Designing a nanobody against Mycoplasma ribonuclease P protein

The target is the protein component of Mycoplasma ribonuclease P: MKKKYRLRKITEFKEVLRKGKSIKTSNLIFIYLPKQINKENSKNNIKIGIIIPKKKCKKAVDRNYLKRVIWAIHSNIQLNNLPSCFSIFLYTSYFYSRYQYKKIDFLAIEKDIKKIYSILLKKCS

The starting nanobody, numbered sequentially along its chain: QVQLVESGGGLVQAGGSLRLSCAASGFTSRILEMAWYRQAPGKEREWVAAITVGNGNPKYADSVKGRFTISRDNAKNTVYLQMNSLKPEDTAVYYCYVLGYRSYWGQGTQVTVSA

Predicted complex (target, then binder):
């Protein structure tokens, strides 16, 4: 994932979690907060963060793997077409119930991400 | 100070019903998802049901579909688990789980289903 699309600042994570709107699928919760355009230069990009709670996923190797699943799916998505917002992905407890058995349906996660972005485009148009 | 308070557990005969409640308080950030897990003696904690906050989209483990119903009171940040047609294999400690800014677990409530 290119650096310009990554949500990095802790203050931005907190603000999205507090004020953002949500789109929910079977596997993912997506929280987004539109950026104020008049405050920035003309270059506007979606910023994407991922939260994997330690109490839910204790091993660092598993948390890193789950982040990489989301980033890998984004390699085939044109992010410059998405609305300018701060955003966060989280996995649902339904997803974790299946991951407990080490079964990842990569296509289902990809379908959910594409559905989220389809809904996001409608809400911001 | 975050608190999760489970209630409604107890002893019931097979075929009976119980309603579990989990009241969430002390949250300074919004709640994203509420769920129930259970742990039988000698077994790992297993996911039972979950509901996302907002759209109220419930999900269930295959073992409880059609018998259990998860629901939520938005105004009170309370999640319920209506358990019908209970079986001895439903005997477990039931735990409330809440996802907000962080994830939180309750202390559990015992459900015992006698034959």
């Amino acid at each position: 994932m290119k650096k310009k699309y990554r949500l990095r600042k802790i203050t931005e994570f907190k603000e999205v979690l507090r004020k953002g709107k949500s789109i929910k699928t079977s596997n993912l919760i997506f929280i987004y907060l539109p950026k104020q355009i008049n405050k920035e230069n003309s270059k506007n990009n979606i910023k994407i963060g991922i939260i994997i709670p330690k109490k839910k996923c204790k091993k660092a190797v598993d948390r890193n793997y789950l982040k990489r699943v989301i980033w890998a799916i984004h390699s085939n998505i044109q992010l410059n077409n998405l609305p300018s917002c701060f955003s966060i992905f989280l996995y649902t407890s339904y997803f974790y119930s299946r991951y407990q058995y080490k079964k990842i349906d990569f296509l289902a996660i990809e379908k959910d991400i594409k559905k989220i972005y389809s809904i996001l485009l409608k809400k911001c148009s | 100070q975050v608190q999760l308070v489970e209630s409604g557990g107890g002893l019931v005969q097979a075929g009976g019903s119980l309603r579990l409640s989990c009241a969430a308080s002390g949250f300074t950030s919004r709640i994203l998802e509420m769920a129930w897990y259970r742990q039988a003696p000698g077994k790992e904690r297993e996911w039972v049901a979950a509901i996302t906050v907002g759209n109220g989209n419930p999900k269930y483990a295959d073992s409880v579909k059609g018998r259990f119903t998860i629901s939520r009171d938005n105004a009170k940040n309370t999640v319920y688990l209506q358990m019908n047609s209970l079986k001895p294999e439903d005997t477990a400690v039931y735990y409330c789980y809440v996802l907000g800014y962080r994830s939180y677990w309750g202390q559990g409530t015992q459900v015992t289903v006698s034959a």

All structures here are computed, and whether a mutation strengthens, weakens or maintains binding is likewise predicted rather than measured.

What happens with G54V, at a CDR2 glycine that only grazes the target's K24? The variant is far inferior by the score to the starting design, which stays the running best. No reliable pose emerges. So little contact explains little, but the loop may need glycine's small size or backbone freedom.

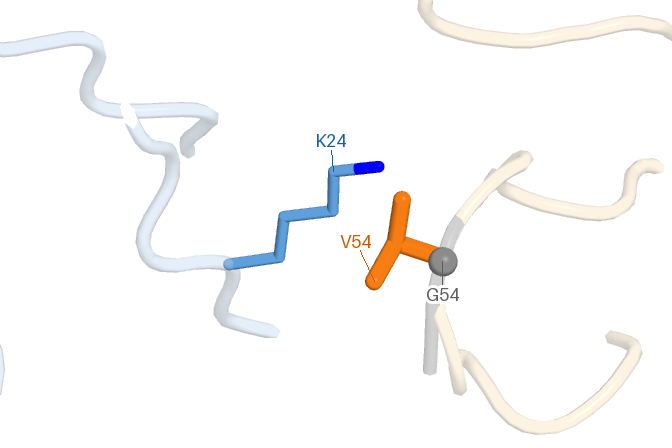
G54V beside the target's K24, with the old side chain in gray, the new one in orange and target residues in blue. These views use one predicted model apiece and draw its polar contacts as dashes; the text goes by what most predictions agree on, which may be fewer bonds.

How do E33R and Y97R fare together? The binder's E33, in CDR1, packs against the target's T92 and hydrogen-bonds to both the backbone and side chain of S93, while Y97, in CDR3, rests on the target's K56. The result is a predicted loss, with no dependable pose. Added positive charge may suit this lysine-rich target poorly, though neither mutation is tested alone.

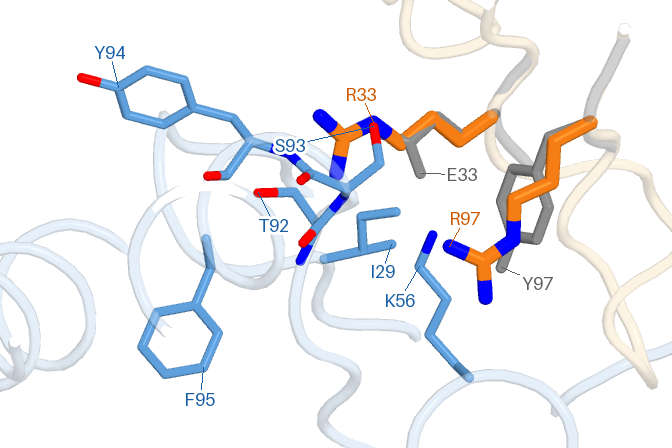
E33R and Y97R, laid onto the earlier design's pose, near the target's K56, T92 and S93.

What if E33R is paired instead with T52S, which trims a CDR2 threonine lying against the target's K24? This variant is also inferior by the score, and its placement is uncertain. Both pairs remove the glutamate that bonds to the target's S93, a plausible shared cause.

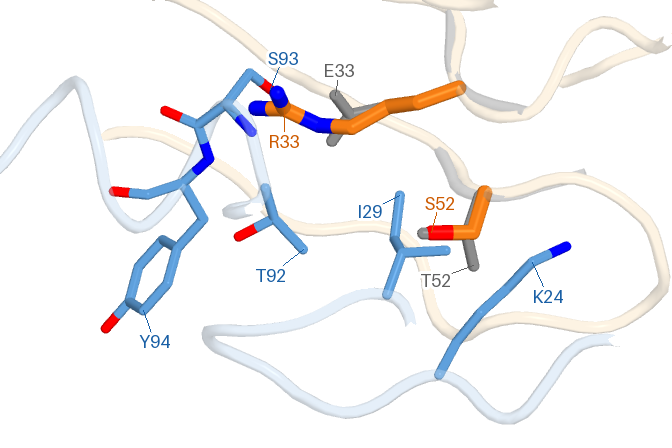
E33R and T52S, laid onto the earlier design's pose, near the target's K24, T92 and S93.

Next, what comes of G54S with L99P? The glycine skims the target's K24, and L99, in CDR3, packs against the target's L90. A large predicted loss follows, without a trustworthy pose. Serine could disturb CDR2, and proline could both constrain CDR3 and give up hydrophobic contact.

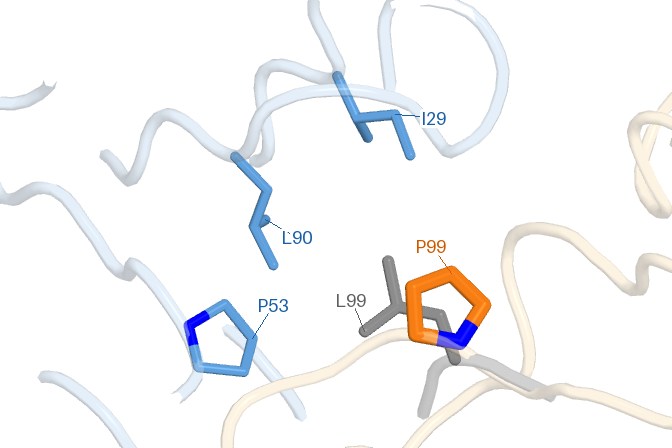
L99P near the target's I29, P53 and L90.

What does E33Q do, keeping the shape of the side chain that bonds to the target's S93 but removing its charge? By the score it is far inferior, and the model cannot place it with confidence. This single mutation suggests that the carboxylate itself matters, as a strong hydrogen-bond acceptor or as a negative charge facing a basic protein.

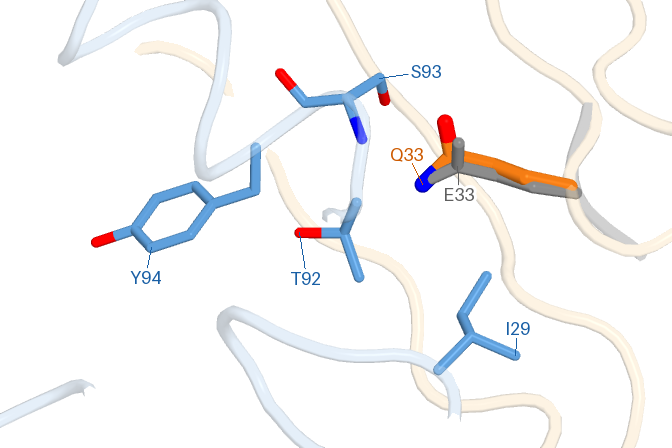
E33Q, laid onto the earlier design's pose, near the target's T92, S93 and Y94.

How about K59R, at a CDR2 lysine that hydrogen-bonds to the target's S26 and packs against S26 and Y94? The predicted loss is large, and no convincing pose remains. The charge is unchanged, so arginine's broad, flat tip may be what fits poorly.

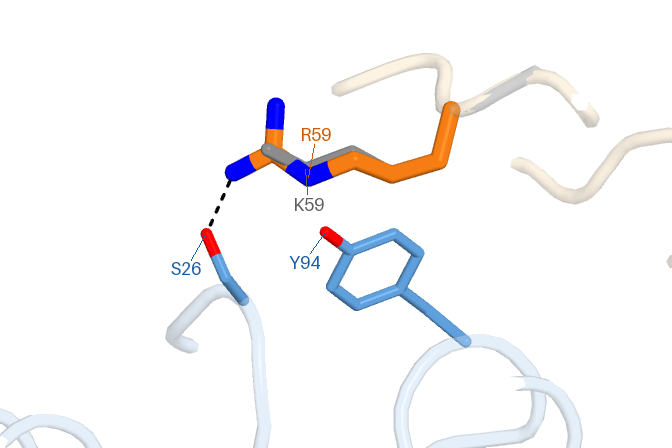
K59R near the target's S26 and Y94.

Where does L32M lead, replacing a CDR1 leucine that sits against the target's I31? It proves far inferior by the score, with no settled pose. Methionine is also hydrophobic, but its longer, more flexible chain may fit this spot less well.

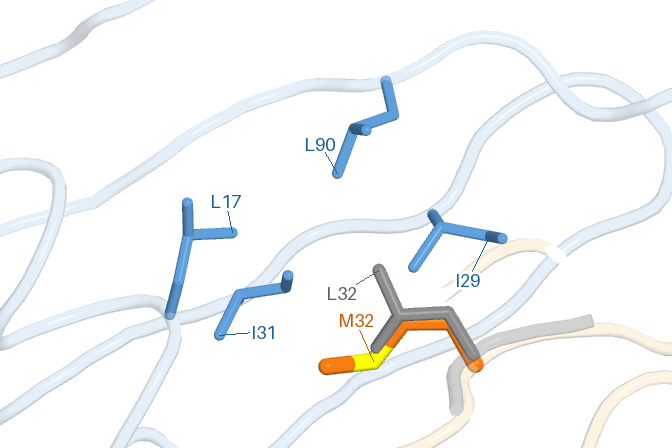
L32M near the target's L17, I29, I31 and L90.

What about L32V with T52V, changing the binder residues that touch the target's I31 and K24, respectively? The pair brings a large predicted gain and becomes the running best, so both valines carry forward. Each keeps its old partner and also reaches the target's I29. The binder's R30 adds packing on the target's L17 and I31, and its L99 on P53, although its V53 loses a backbone hydrogen bond to the target's K24. Compact, nonpolar side chains probably let the loops settle onto this hydrophobic patch, but the credit cannot be divided between them.

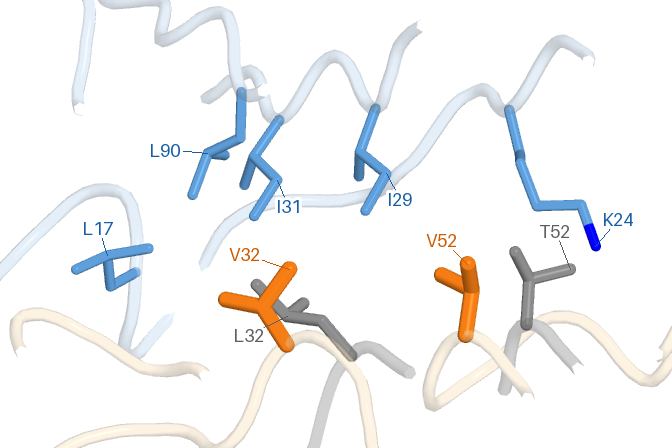
L32V and T52V near the target's K24, I29 and I31.

On this new background, what is the effect of L99G, at a leucine now touching the target's P53 and L90? The variant falls far below the running best by the score. Glycine makes no lasting target contact, and the binder's R30 comes away from the target's I31. The leucine seems to fill hydrophobic space and support the packing around it.

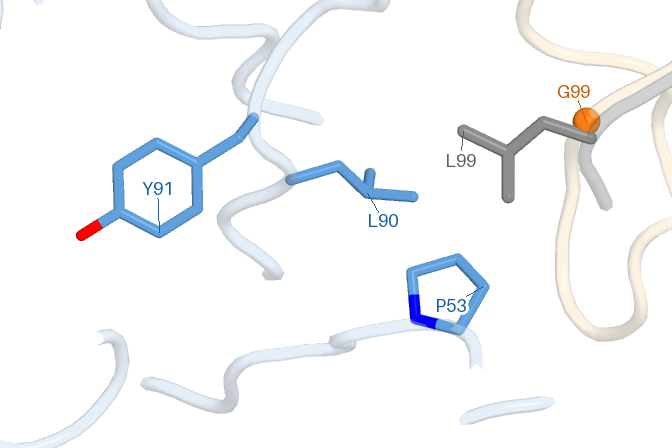
L99G near the target's P53, L90 and Y91.

How does the design respond to R30M with V53G? R30, in CDR1, packs on the target's L17 and I31 and hydrogen-bonds to the G20 backbone, while V53, in CDR2, just brushes the target's S22. The outcome is a large predicted loss. M30 packs on the target's L17, G20 and I31 and forms a backbone bond with L17, the binder's S29 also meets L17, and G53 grazes the target's K24. The contacts do not readily explain the drop, though the lost bond to G20 or a looser CDR2 could contribute.

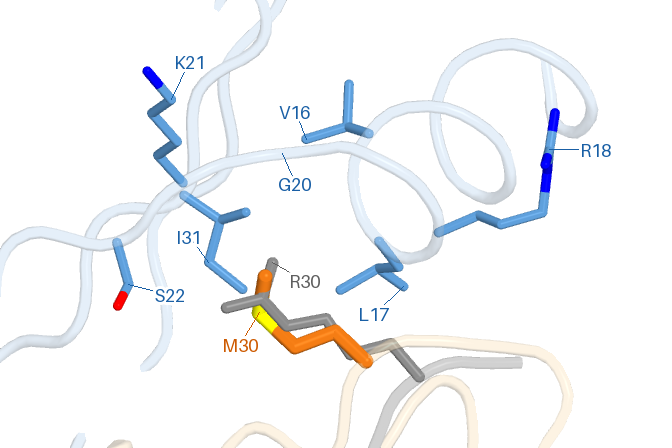
R30M near the target's L17, G20 and I31.

What follows from K59I with Y97F, where the lysine bonds to the target's S26 and the tyrosine lies on the target's K56? This combination is inferior by the score. F97 still rests on K56, whereas I59 packs on the target's Y94 and loses S26. The missing hydrogen bond is a reasonable suspect, but the tyrosine's hydroxyl disappears at the same time.

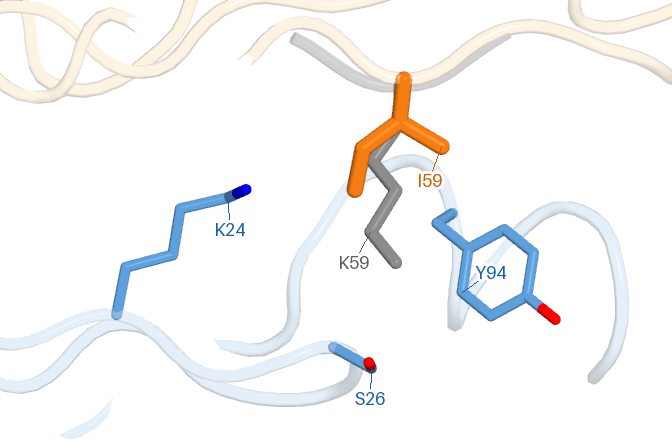
K59I near the target's K24, S26 and Y94.

What does S103I do to a CDR3 position that packs against the target's P53? It gives a large predicted loss and no reliable pose. A bulky hydrophobic side chain that branches close to the backbone may crowd the target's loop.

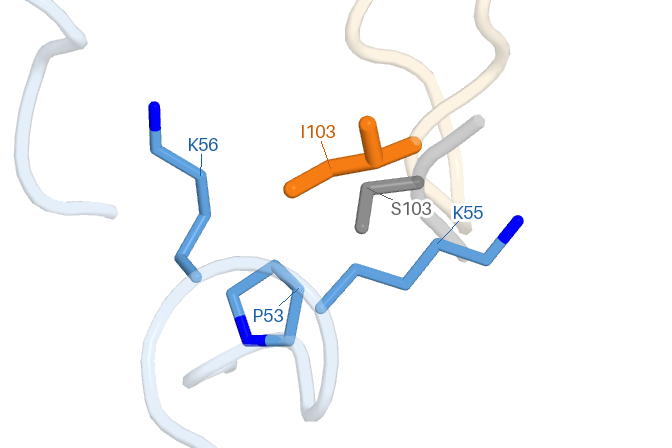
S103I near the target's P53, K55 and K56.

And S103L, at the same serine beside the target's P53? Leucine is inferior to the running best by the score, though less severely. It packs on the target's K55 and K56 and bonds to K55 through its own backbone, and the binder's Y97 gains contact with the target's S93. However, the binder's R30 leaves the target's I31 and its L99 leaves P53. Making room for leucine appears to cost packing elsewhere.

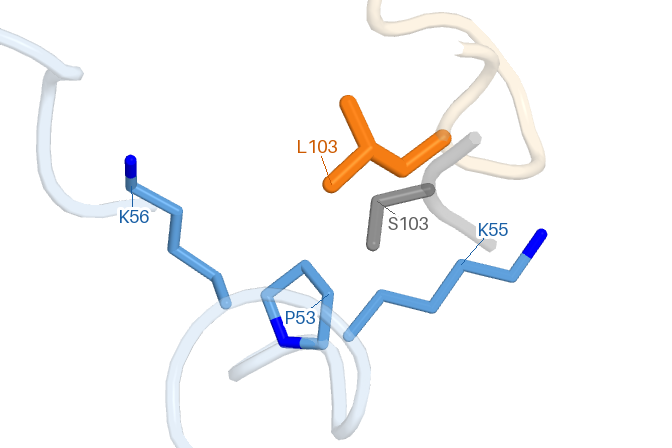
S103L near the target's P53, K55 and K56.

How do R30S and V32I work together? The arginine touches the target's L17, G20 and I31, and the valine touches the target's I29 and I31. The predicted loss is large, and the pose becomes uncertain. Serine probably lacks arginine's reach, and isoleucine may overfill the valine's site, but either could be responsible.

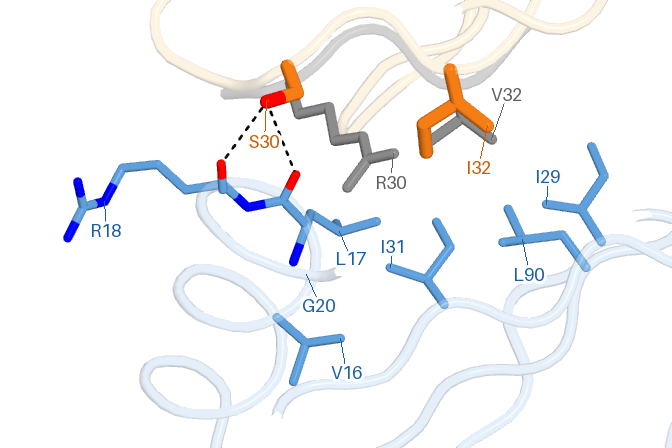
R30S and V32I near the target's L17, G20, I29 and I31.

What happens when N55G, at a CDR2 residue with only a glancing contact to the target's K24, joins S103N, at the serine against the target's P53? The variant is far inferior by the score and has no dependable pose. With two loops altered at once, the cause remains open.

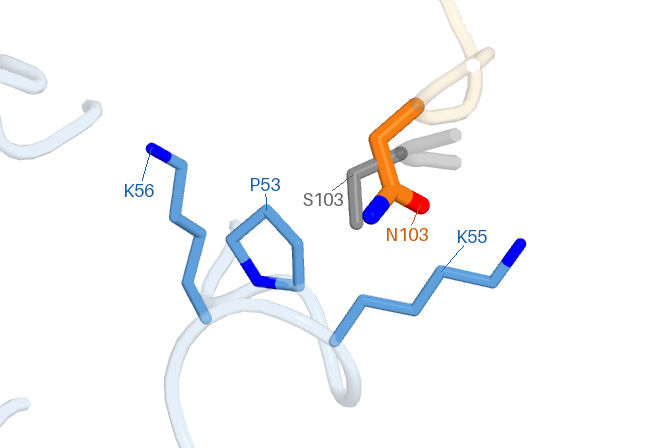
S103N near the target's P53, K55 and K56.

What about Y104F, at a CDR3 tyrosine that hardly reaches the target's K55? The score is essentially unchanged, and the running best keeps its tyrosine. Phenylalanine makes the same faint contact, so the hydroxyl seems to contribute little.

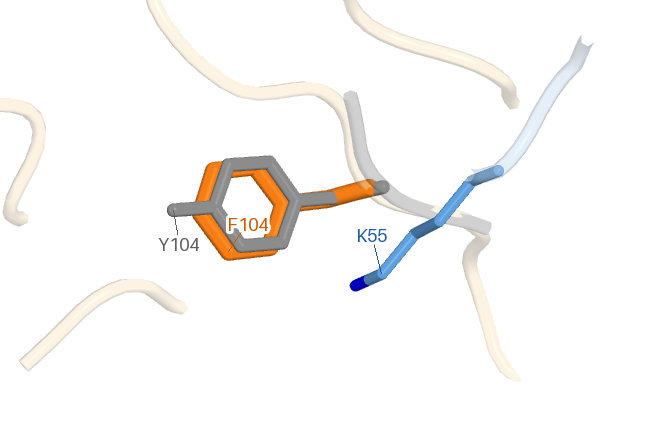
Y104F beside the target's K55.

How does S103D fare, putting an acid where the serine meets the target's P53? It is superior by the score and becomes the running best. D103 keeps the P53 contact, packs on the target's K55 and hydrogen-bonds to the backbones of K55 and K56, while the binder's framework W105 gains contact with K56. A short carboxylate likely suits the backbone NH groups of this positively charged loop, offering something isoleucine and leucine cannot.

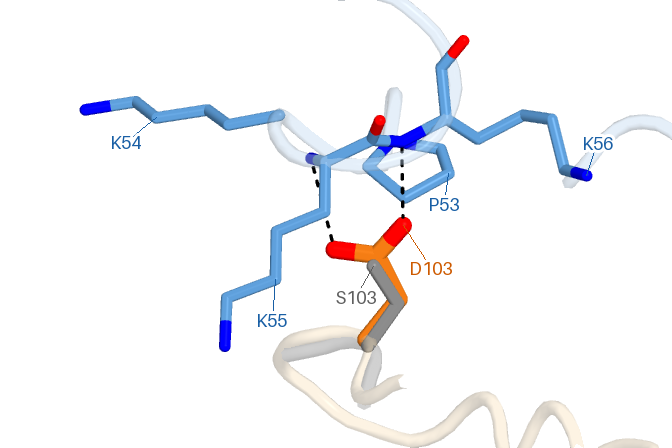
S103D near the target's P53, K54, K55 and K56.

What does Y101V do, at a CDR3 tyrosine that spans the target's I10, F13, K14 and L17? It produces a predicted loss, so the tyrosine stays. Valine touches only L17, suggesting that a large ring is needed to cover this helix face.

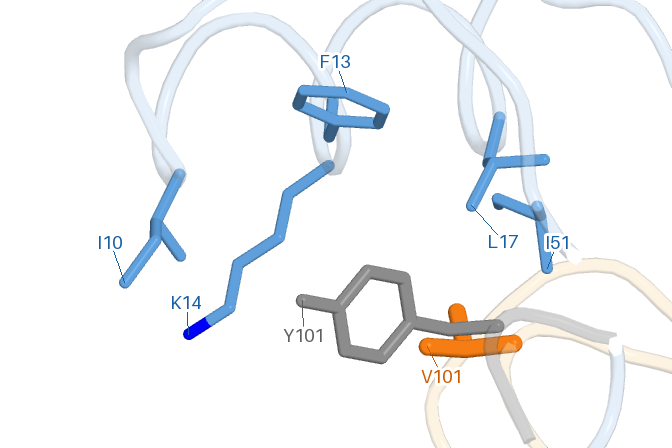
Y101V near the target's I10, F13, K14 and L17.

The best design overall carries L32V, T52V and S103D, is far superior to the start by the score, and has a confidently predicted interface. Its sequence is: QVQLVESGGGLVQAGGSLRLSCAASGFTSRIVEMAWYRQAPGKEREWVAAIVVGNGNPKYADSVKGRFTISRDNAKNTVYLQMNSLKPEDTAVYYCYVLGYRDYWGQGTQVTVSA

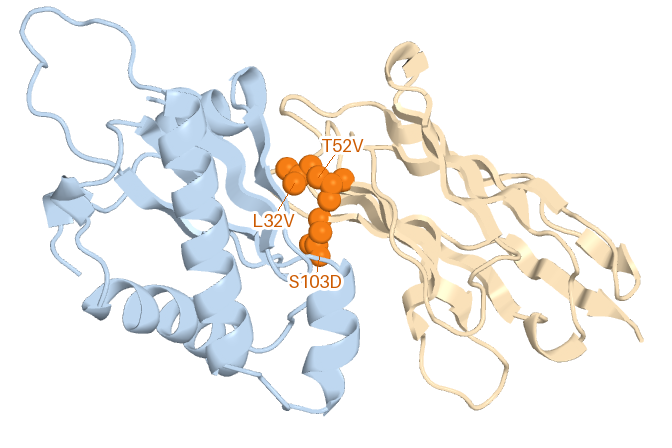
The final complex, with the target in pale blue, the binder in pale orange and the side chains that differ from the start as orange spheres.

For this target, the predictions favor close hydrophobic packing combined with well-placed acids. Valines at binder positions 32 and 52, introduced together, cover the target's I29, with V32 also meeting I31 and L90. The binder's L99 packs on the target's P53 and L90, and the large ring of its Y101 covers the helix from I10 to L17. Carboxylates are favored at binder position 33, facing the target's S93, and at 103, facing the backbone of K55 and K56.

The favored design also keeps R30 reaching the target's G20 backbone, K59 bonded to the target's S26, and a glycine at 54. Its aromatic Y37, Y97 and W105 lie against the target's K56, and its W47 against S93, Y94 and S97. The predictions argue against removing the charge at binder position 33, shrinking 99 or 101, or placing methionine at 32, valine at 54, arginine at 59 or a bulky hydrophobic residue at 103.